The target was the nucleoside-triphosphatase ENM38_05625 from a Nitrososphaeria archaeon.

Target sequence: MRLAVITGPPGSGKTTALVRVAEILGSRGVAVGGFYTREGREGGVRRGFEVVAIPSGETAWLALRGGSSRFRVGAYAVFPENLERVGIPQLERSLEEGRVLLVDEVGPMELLSERFVRSVERVLEAARASAFTVHFRARHPLIERLRSSATLLEVVRFGTSHLVAERVAAHLLG

Starting nanobody sequence: QVQLVESGGGLVQPGRSLRLSCAASGYTYSINYMAWYRQAPGKQRELVASIDRDGSTNYADSVKGRFTISRDNGKNTVYLQMNSLKPEDTAVYYCNVNFSIYWGQGTQVTVSS

The two are predicted to dock like this:
Amino acid sequence: MRLAVITGPPGSGKTTALVRVAEILGSRGVAVGGFYTREGREGGVRRGFEVVAIPSGETAWLALRGGSSRFRVGAYAVFPENLERVGIPQLERSLEEGRVLLVDEVGPMELLSERFVRSVERVLEAARASAFTVHFRARHPLIERLRSSATLLEVVRFGTSHLVAERVAAHLLG
Amino acid sequence: QVQLVESGGGLVQPGRSLRLSCAASGYTYSINYMAWYRQAPGKQRELVASIDRDGSTNYADSVKGRFTISRDNGKNTVYLQMNSLKPEDTAVYYCNVNFSIYWGQGTQVTVSS
């Protein structure tokens, strides 16, 4: 298995690096699948974070500022059921199809879903090539397993996303 | 049925401009990511430019400052304005959406004296 783990401080460019990996793999005709997260805005104001499925393009709010949910991380109400409806099915289908798997992010919001944890464990057991971004500071058994199982571990710093992405893509291609 | 239709290519002299467009249809969900790639003879396909739904863009170093990607979300259409064309820009240009394995037929751009 080729497993890349990408970490780095908030705002360092982890999502940018993972998207760039998808672009490089696409230029080589390599099929990818999974999901990434993006900042969602309304009227120029950050409202939260969306999960975006790869390649279907389906989206849902993972987290909303000021929303109502029994789950919270910081200022955000978190909706694990939306990750389970949008992101996880795309990841699981992509695993079944033998795609290179790309997941942004394994962090406190996503880890509220037990189904997500189990799906990532299946990826670690069965996938030939995958890349994950992981939260820089969070502690969780799954994050520890990802870091210890990684065949490539990268830290993104400000301005280094493109170099990290090139090394990760080369590693996944073999 | 998903369809990608590229247009706007042609034969032009160095220093001239072309505008490519790609219309995407048949998608069930929003198109969050749109990109232009190119492939010159004997070369690997390479990313030229990309744009996400909020308008954030990325460009290959070889085209920065000369090419501009834009999109019309209401029409699911991506554009590539190519200025100051050089012979090394000669390639078949393809669009891609949502990191899909589906490619259009492409549009030929030839920059020659």

All structures and binding outcomes here were computed, not measured in an assay.

The first candidate carried Y29R in the binder's CDR1 (numbering is sequential along each chain), where Tyr29 lay against the target's Glu58. This replacement was predicted to leave the interaction about the same, and it was not kept. Arg29 stayed against Glu58 and formed a salt bridge with it, perhaps just repaying the loss of the ring.

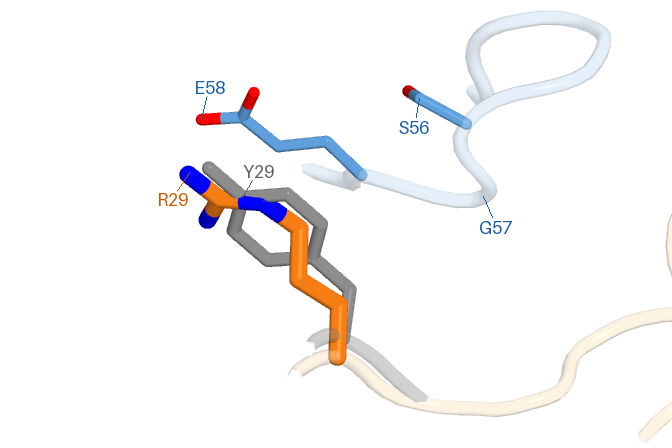
Y29R beside target Ser56, Gly57 and Glu58, with the old side chain gray, the new one orange and target residues blue. Here and below, any dashes link polar atoms that lie close in one sampled model; the text follows the consensus of the predictions, so the two can differ.

In CDR2, R53K replaced an arginine that paired with target Glu50 but also pressed against the like-charged target Arg38. Predicted binding moved in neither direction, and the starting design stood. Lys53 lost the salt bridge and the packing while remaining near Arg38, so the contacts did not explain the even result.

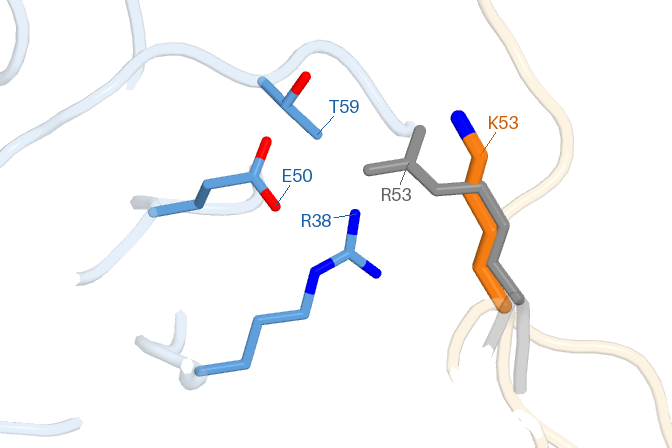
R53K with target Arg38, Glu50 and Thr59.

N32D altered a CDR1 asparagine that touched target Val52 and hydrogen-bonded to the backbone of target Gly57. It was expected to strengthen the complex greatly, and this candidate became the best design so far. Asp32 formed a hydrogen bond with target Tyr36 and a salt bridge with Arg38, suggesting that a carboxylate suited this strand's positive charge. The binder's Tyr29 also gained a hydrogen bond to the backbone of target Ser56.

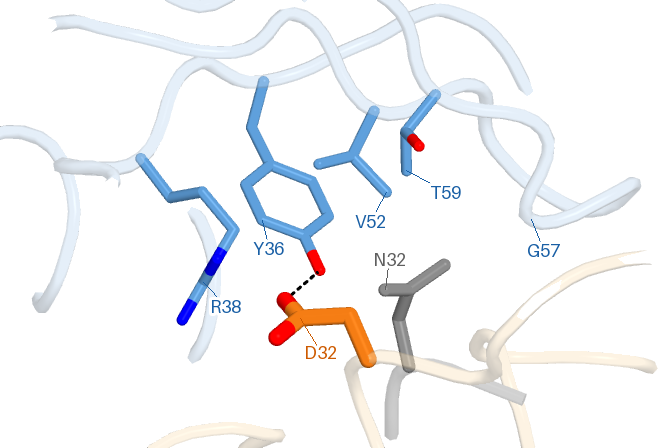
N32D with target Tyr36, Arg38, Val52 and Gly57.

Y29F removed the hydroxyl from that tyrosine, which now lay along target Ser56, Gly57 and Glu58. The result was a poorer predicted binder than the best design so far. Phe29 touched only Glu58, so the hydrogen bond to Ser56 had probably held the ring in place.

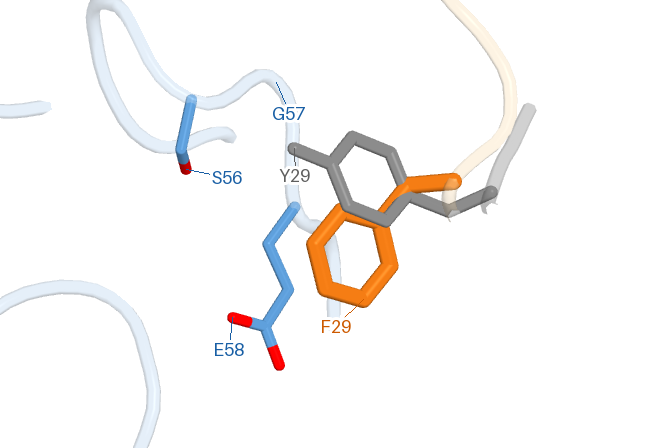
Y29F with target Ser56, Gly57 and Glu58.

R53K was next tried alongside Asp32, with the binder's Arg53 still bridging to target Glu50 near Arg38. Here it strengthened the modelled interaction and was carried forward. Lys53 kept the salt bridge and packed against Arg38, while the binder's Arg45 gained a backbone hydrogen bond to target Ser27. Asp32 may have offset the charge of Arg38 enough for lysine to settle where it previously had not.

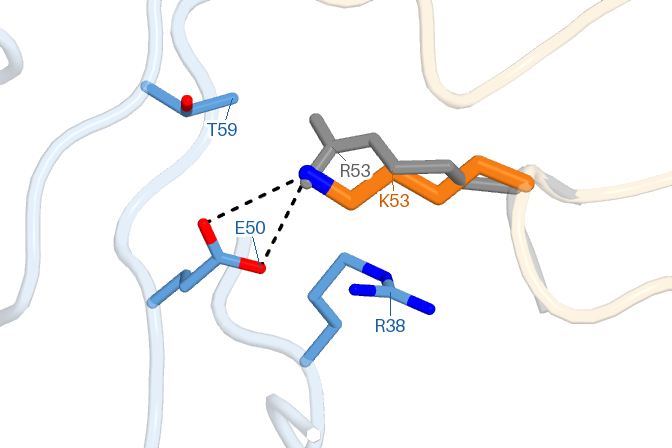
R53K among target Arg38, Glu50 and Thr59.

Y29F was then applied to the design with Asp32 and Lys53, in which Tyr29 retained its hydrogen bond and its contacts from target Ser56 to Glu58. The direction of predicted binding was downward, and tyrosine stayed. Phe29 touched only Ser56, again implicating the hydroxyl as an anchor.

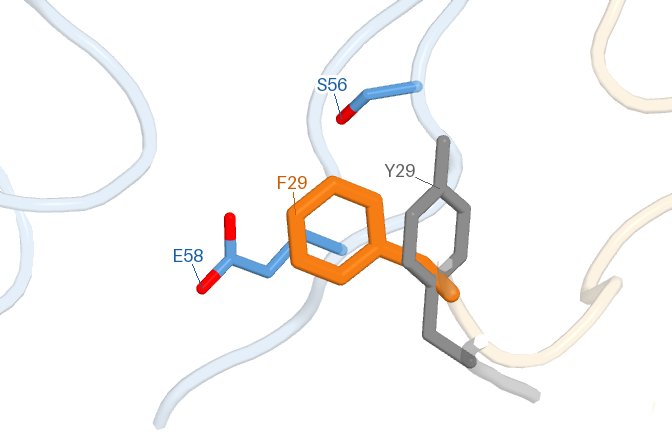
Y29F near target Ser56 and Glu58, with the old binder laid onto the new pose.

D52E lengthened an acidic CDR2 side chain that only grazed target Arg38. The complex was expected to be much weaker, and the replacement was dropped. Glu52 made no closer contact, and its neighbor Lys53 lost both its packing on Arg38 and its bridge to target Glu50. The extra methylene probably disturbed the arrangement of the loop.

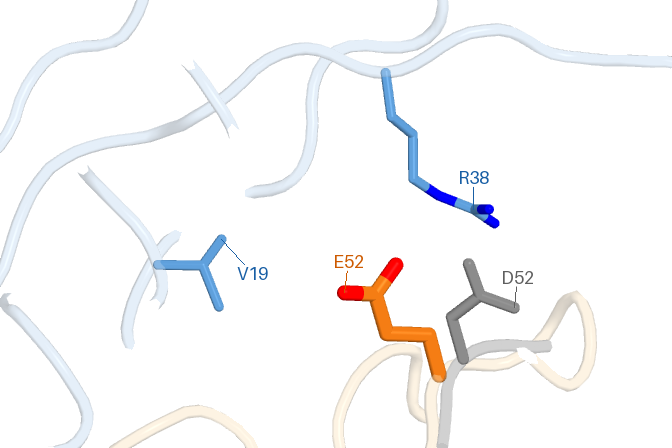
D52E with target Val19 and Arg38.

In CDR3, F99L replaced a ring nestled among target Val19, Ala22, Tyr36 and Ile54. This gave a far poorer predicted binder than the best design so far. Leu99 reached only Ala22, the pose shifted, and the binder's Tyr29 and Arg45 lost their hydrogen bonds. Leucine, though hydrophobic, was apparently too small to span the patch.

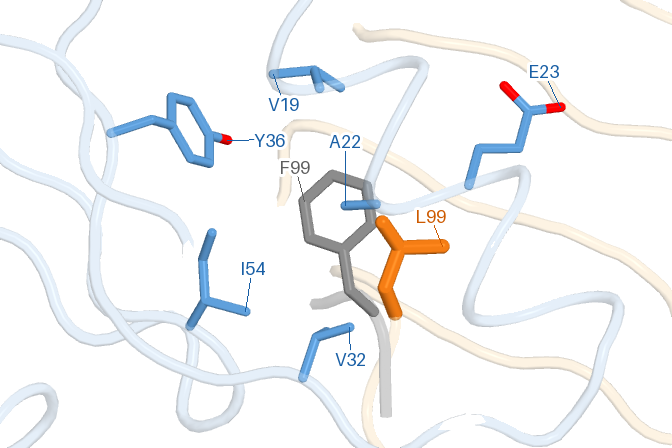
F99L with target Val19, Ala22, Tyr36 and Ile54.

S30E placed an acid in CDR1 where serine had scarcely reached target Gly57. It left the computed interaction essentially alone and was not adopted. Glu30 made no lasting contact with the target, so its charge presumably had no partner.

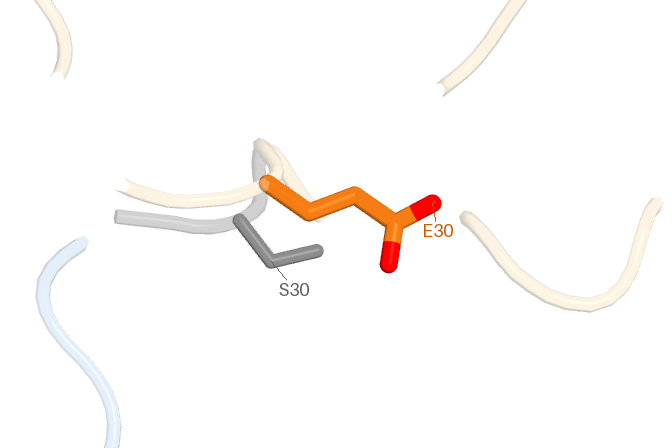
S30E, with no target residue close enough to be drawn.

K53D reversed the charge of the binder's lysine, which lay against target Arg38 and paired with target Glu50. Predicted binding fell steeply, and lysine was retained. No reliable pose emerged, leaving no contacts to read. An acid might have suited Arg38, but it plausibly turned attraction to Glu50 into repulsion.

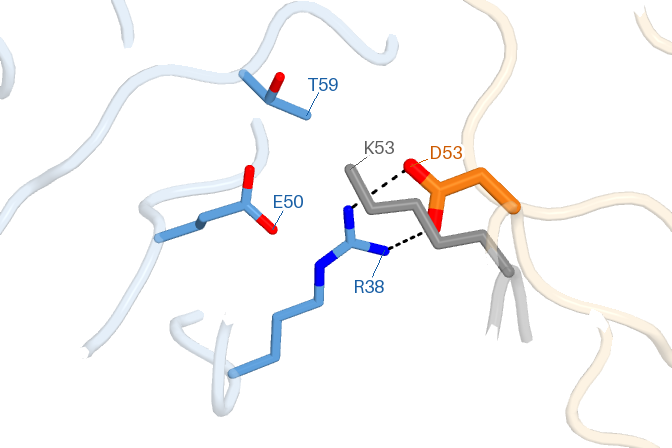
K53D with target Arg38, Glu50 and Thr59.

Y29I put a branched aliphatic side chain in place of the tyrosine that hydrogen-bonded to target Ser56 and covered Gly57 and Glu58. It was expected to weaken the complex severely and was set aside. The binder could not be placed with confidence; losing both ring and hydroxyl may have cost more than losing the hydroxyl alone.

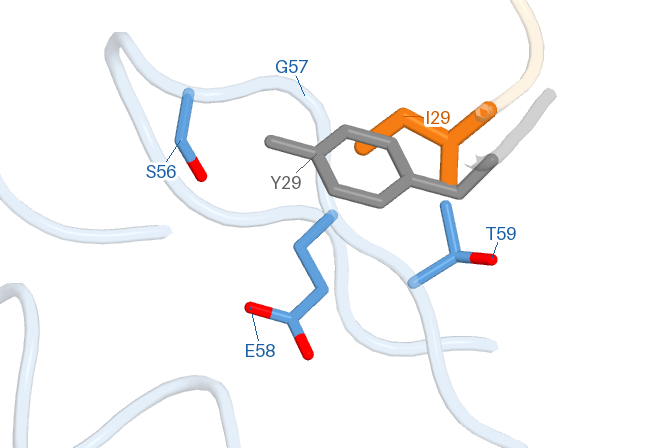
Y29I with target Ser56, Gly57, Glu58 and Thr59.

N58R changed a CDR2 asparagine that only brushed target Glu23 and His162. The candidate was predicted to bind better than the best design so far and took its place. Arg58 formed a salt bridge with Glu23, probably because its length brought a positive charge within reach of that helix residue. The binder's Asp32 meanwhile traded packing on target Arg38 for contacts with Val52, Gly57 and Thr59.

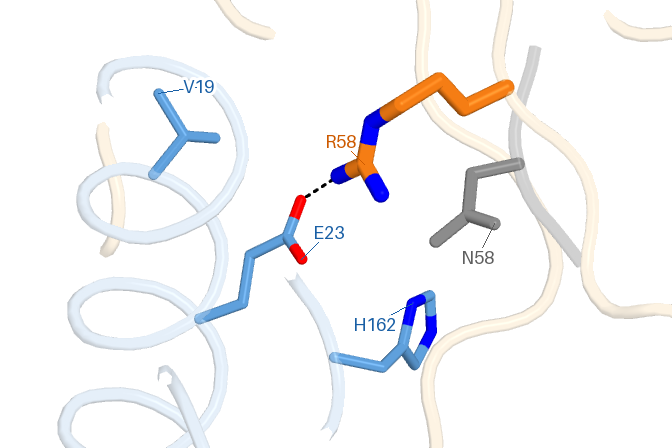
N58R with target Val19, Glu23 and His162.

Y27E replaced a CDR1 tyrosine in marginal contact with target Ser56. The modelled interaction was about as strong as before, and tyrosine was kept. Glu27 found no steady partner. The binder's Tyr29 lost its contacts, but gains by its Ser30 and Asp32 at target Gly57, and by its Gln44 at target Arg28, may have compensated.

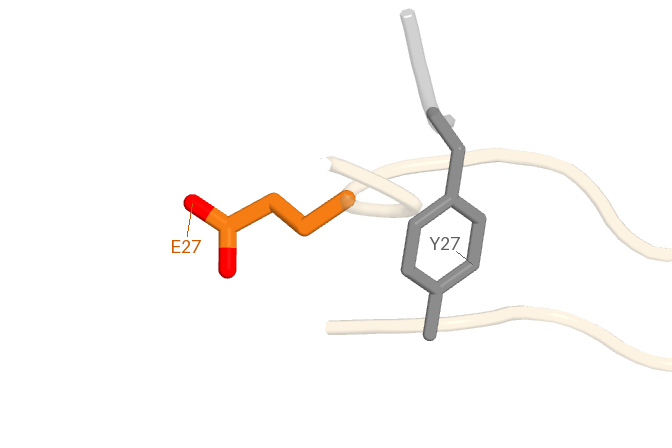
Y27E, with the old binder laid onto the new pose and no target residue near enough to be drawn.

S50I enlarged a CDR2 serine at the fringe of target Glu23. Computed binding went sharply downward, and serine stayed. With no dependable pose, the cause was uncertain, though a bulky nonpolar group may have crowded the polar contacts around Glu23.

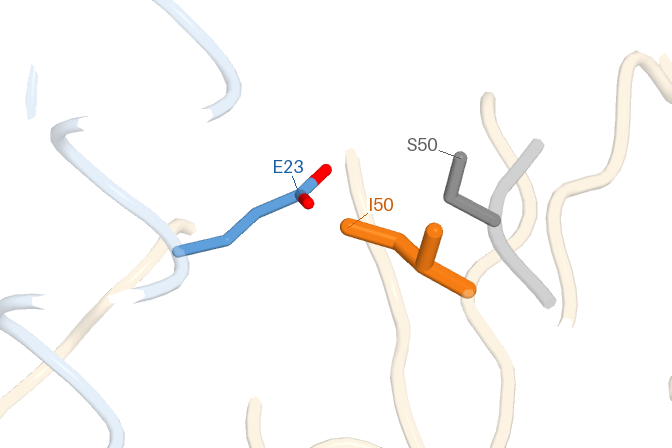
S50I with target Glu23.

Y33S shortened a CDR1 tyrosine that both leaned on target Glu23 and hydrogen-bonded to it. A much weaker complex was expected, and the candidate was discarded. Its pose was uncertain, but serine presumably could neither carry its hydroxyl as far nor replace the ring's surface.

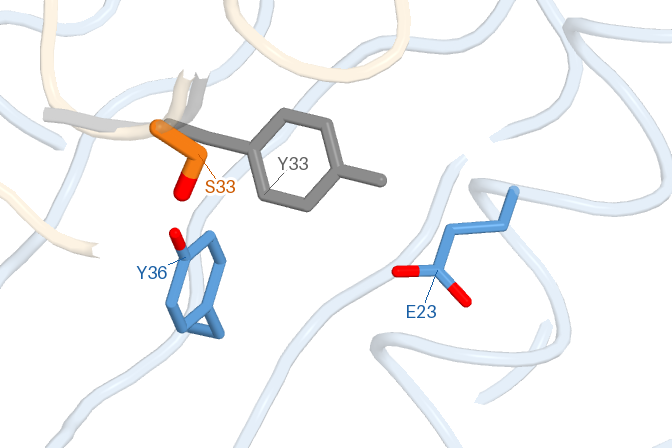
Y33S near target Glu23 and Tyr36, with the variant laid onto the earlier design's pose.

D54N neutralized a CDR2 aspartate that, on the target, paired with Arg38, hydrogen-bonded to the backbone of Arg41 and sat near the like-charged Glu50. It made a poorer predicted binder than the best design so far. Asn54 only skimmed these residues, and the binder's Lys53 lost its bridge to Glu50. The lost attractions seemed to outweigh any relief from repulsion.

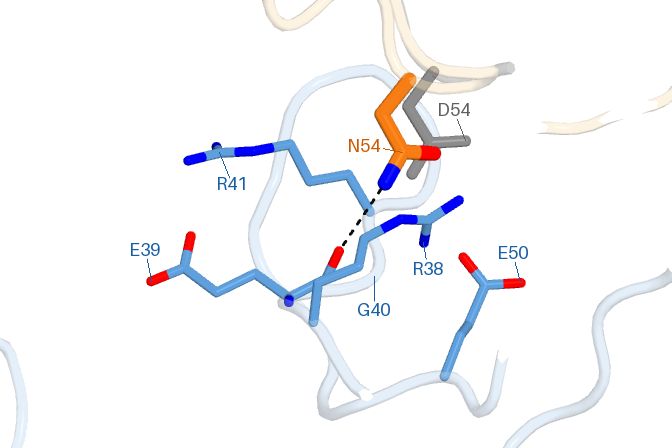
D54N with target Arg38, Glu39, Gly40, Arg41 and Glu50.

Y29R was tried again, now that Tyr29 hydrogen-bonded to target Ser56 and rested on both Ser56 and Glu58. This time it weakened the predicted interaction and was not kept. Arg29 made only a salt bridge with Glu58, and the binder's Asp32 lost its backbone hydrogen bond to target Gly57 and its packing on Val52 and Thr59. Tyrosine probably contributed more here than in the starting design, making the same exchange costlier.

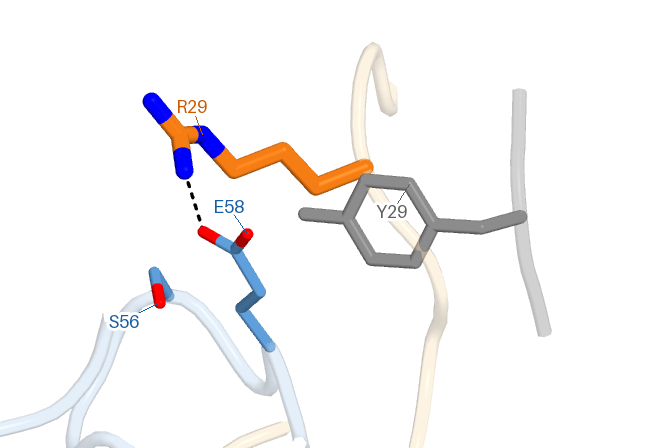
Y29R near target Ser56 and Glu58, with the old binder laid onto the new pose.

The best design overall carried N32D, R53K and N58R. It was predicted to bind far better than the start, through a confidently modelled interface.

Final sequence: QVQLVESGGGLVQPGRSLRLSCAASGYTYSIDYMAWYRQAPGKQRELVASIDKDGSTRYADSVKGRFTISRDNGKNTVYLQMNSLKPEDTAVYYCNVNFSIYWGQGTQVTVSS

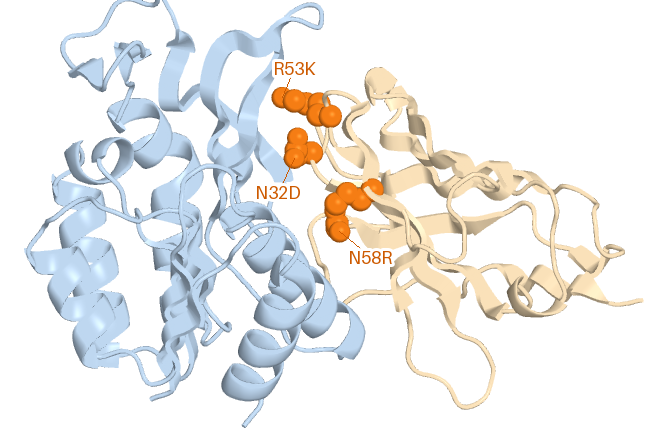
The whole final complex, with the target pale blue, the binder pale orange and the side chains that differ from the start as orange spheres.

The predictions favored a binder that matched this target's charges with side chains of suitable length. Target Arg38 was met by short acids at binder positions 32, 52 and 54. Target Glu50 was met by a base at 53, preferably lysine once Asp32 was present, and target Glu23 by the binder's Arg58 and Tyr33, with a small serine at 50 nearby. Other binder rings supplied shape: Phe99 spanned the hydrophobic patch around target Val19, Ala22, Tyr36 and Ile54, and Tyr29 offered its hydroxyl to the backbone of target Ser56.

The predictions argued against shrinking the aromatic side chains at binder positions 29, 33 and 99, removing the hydroxyl at 29, adding bulk at 50, lengthening the acid at 52, reversing the charge at 53 or neutralizing 54. Acids at the peripheral positions 27 and 30 found no partner and brought no predicted gain.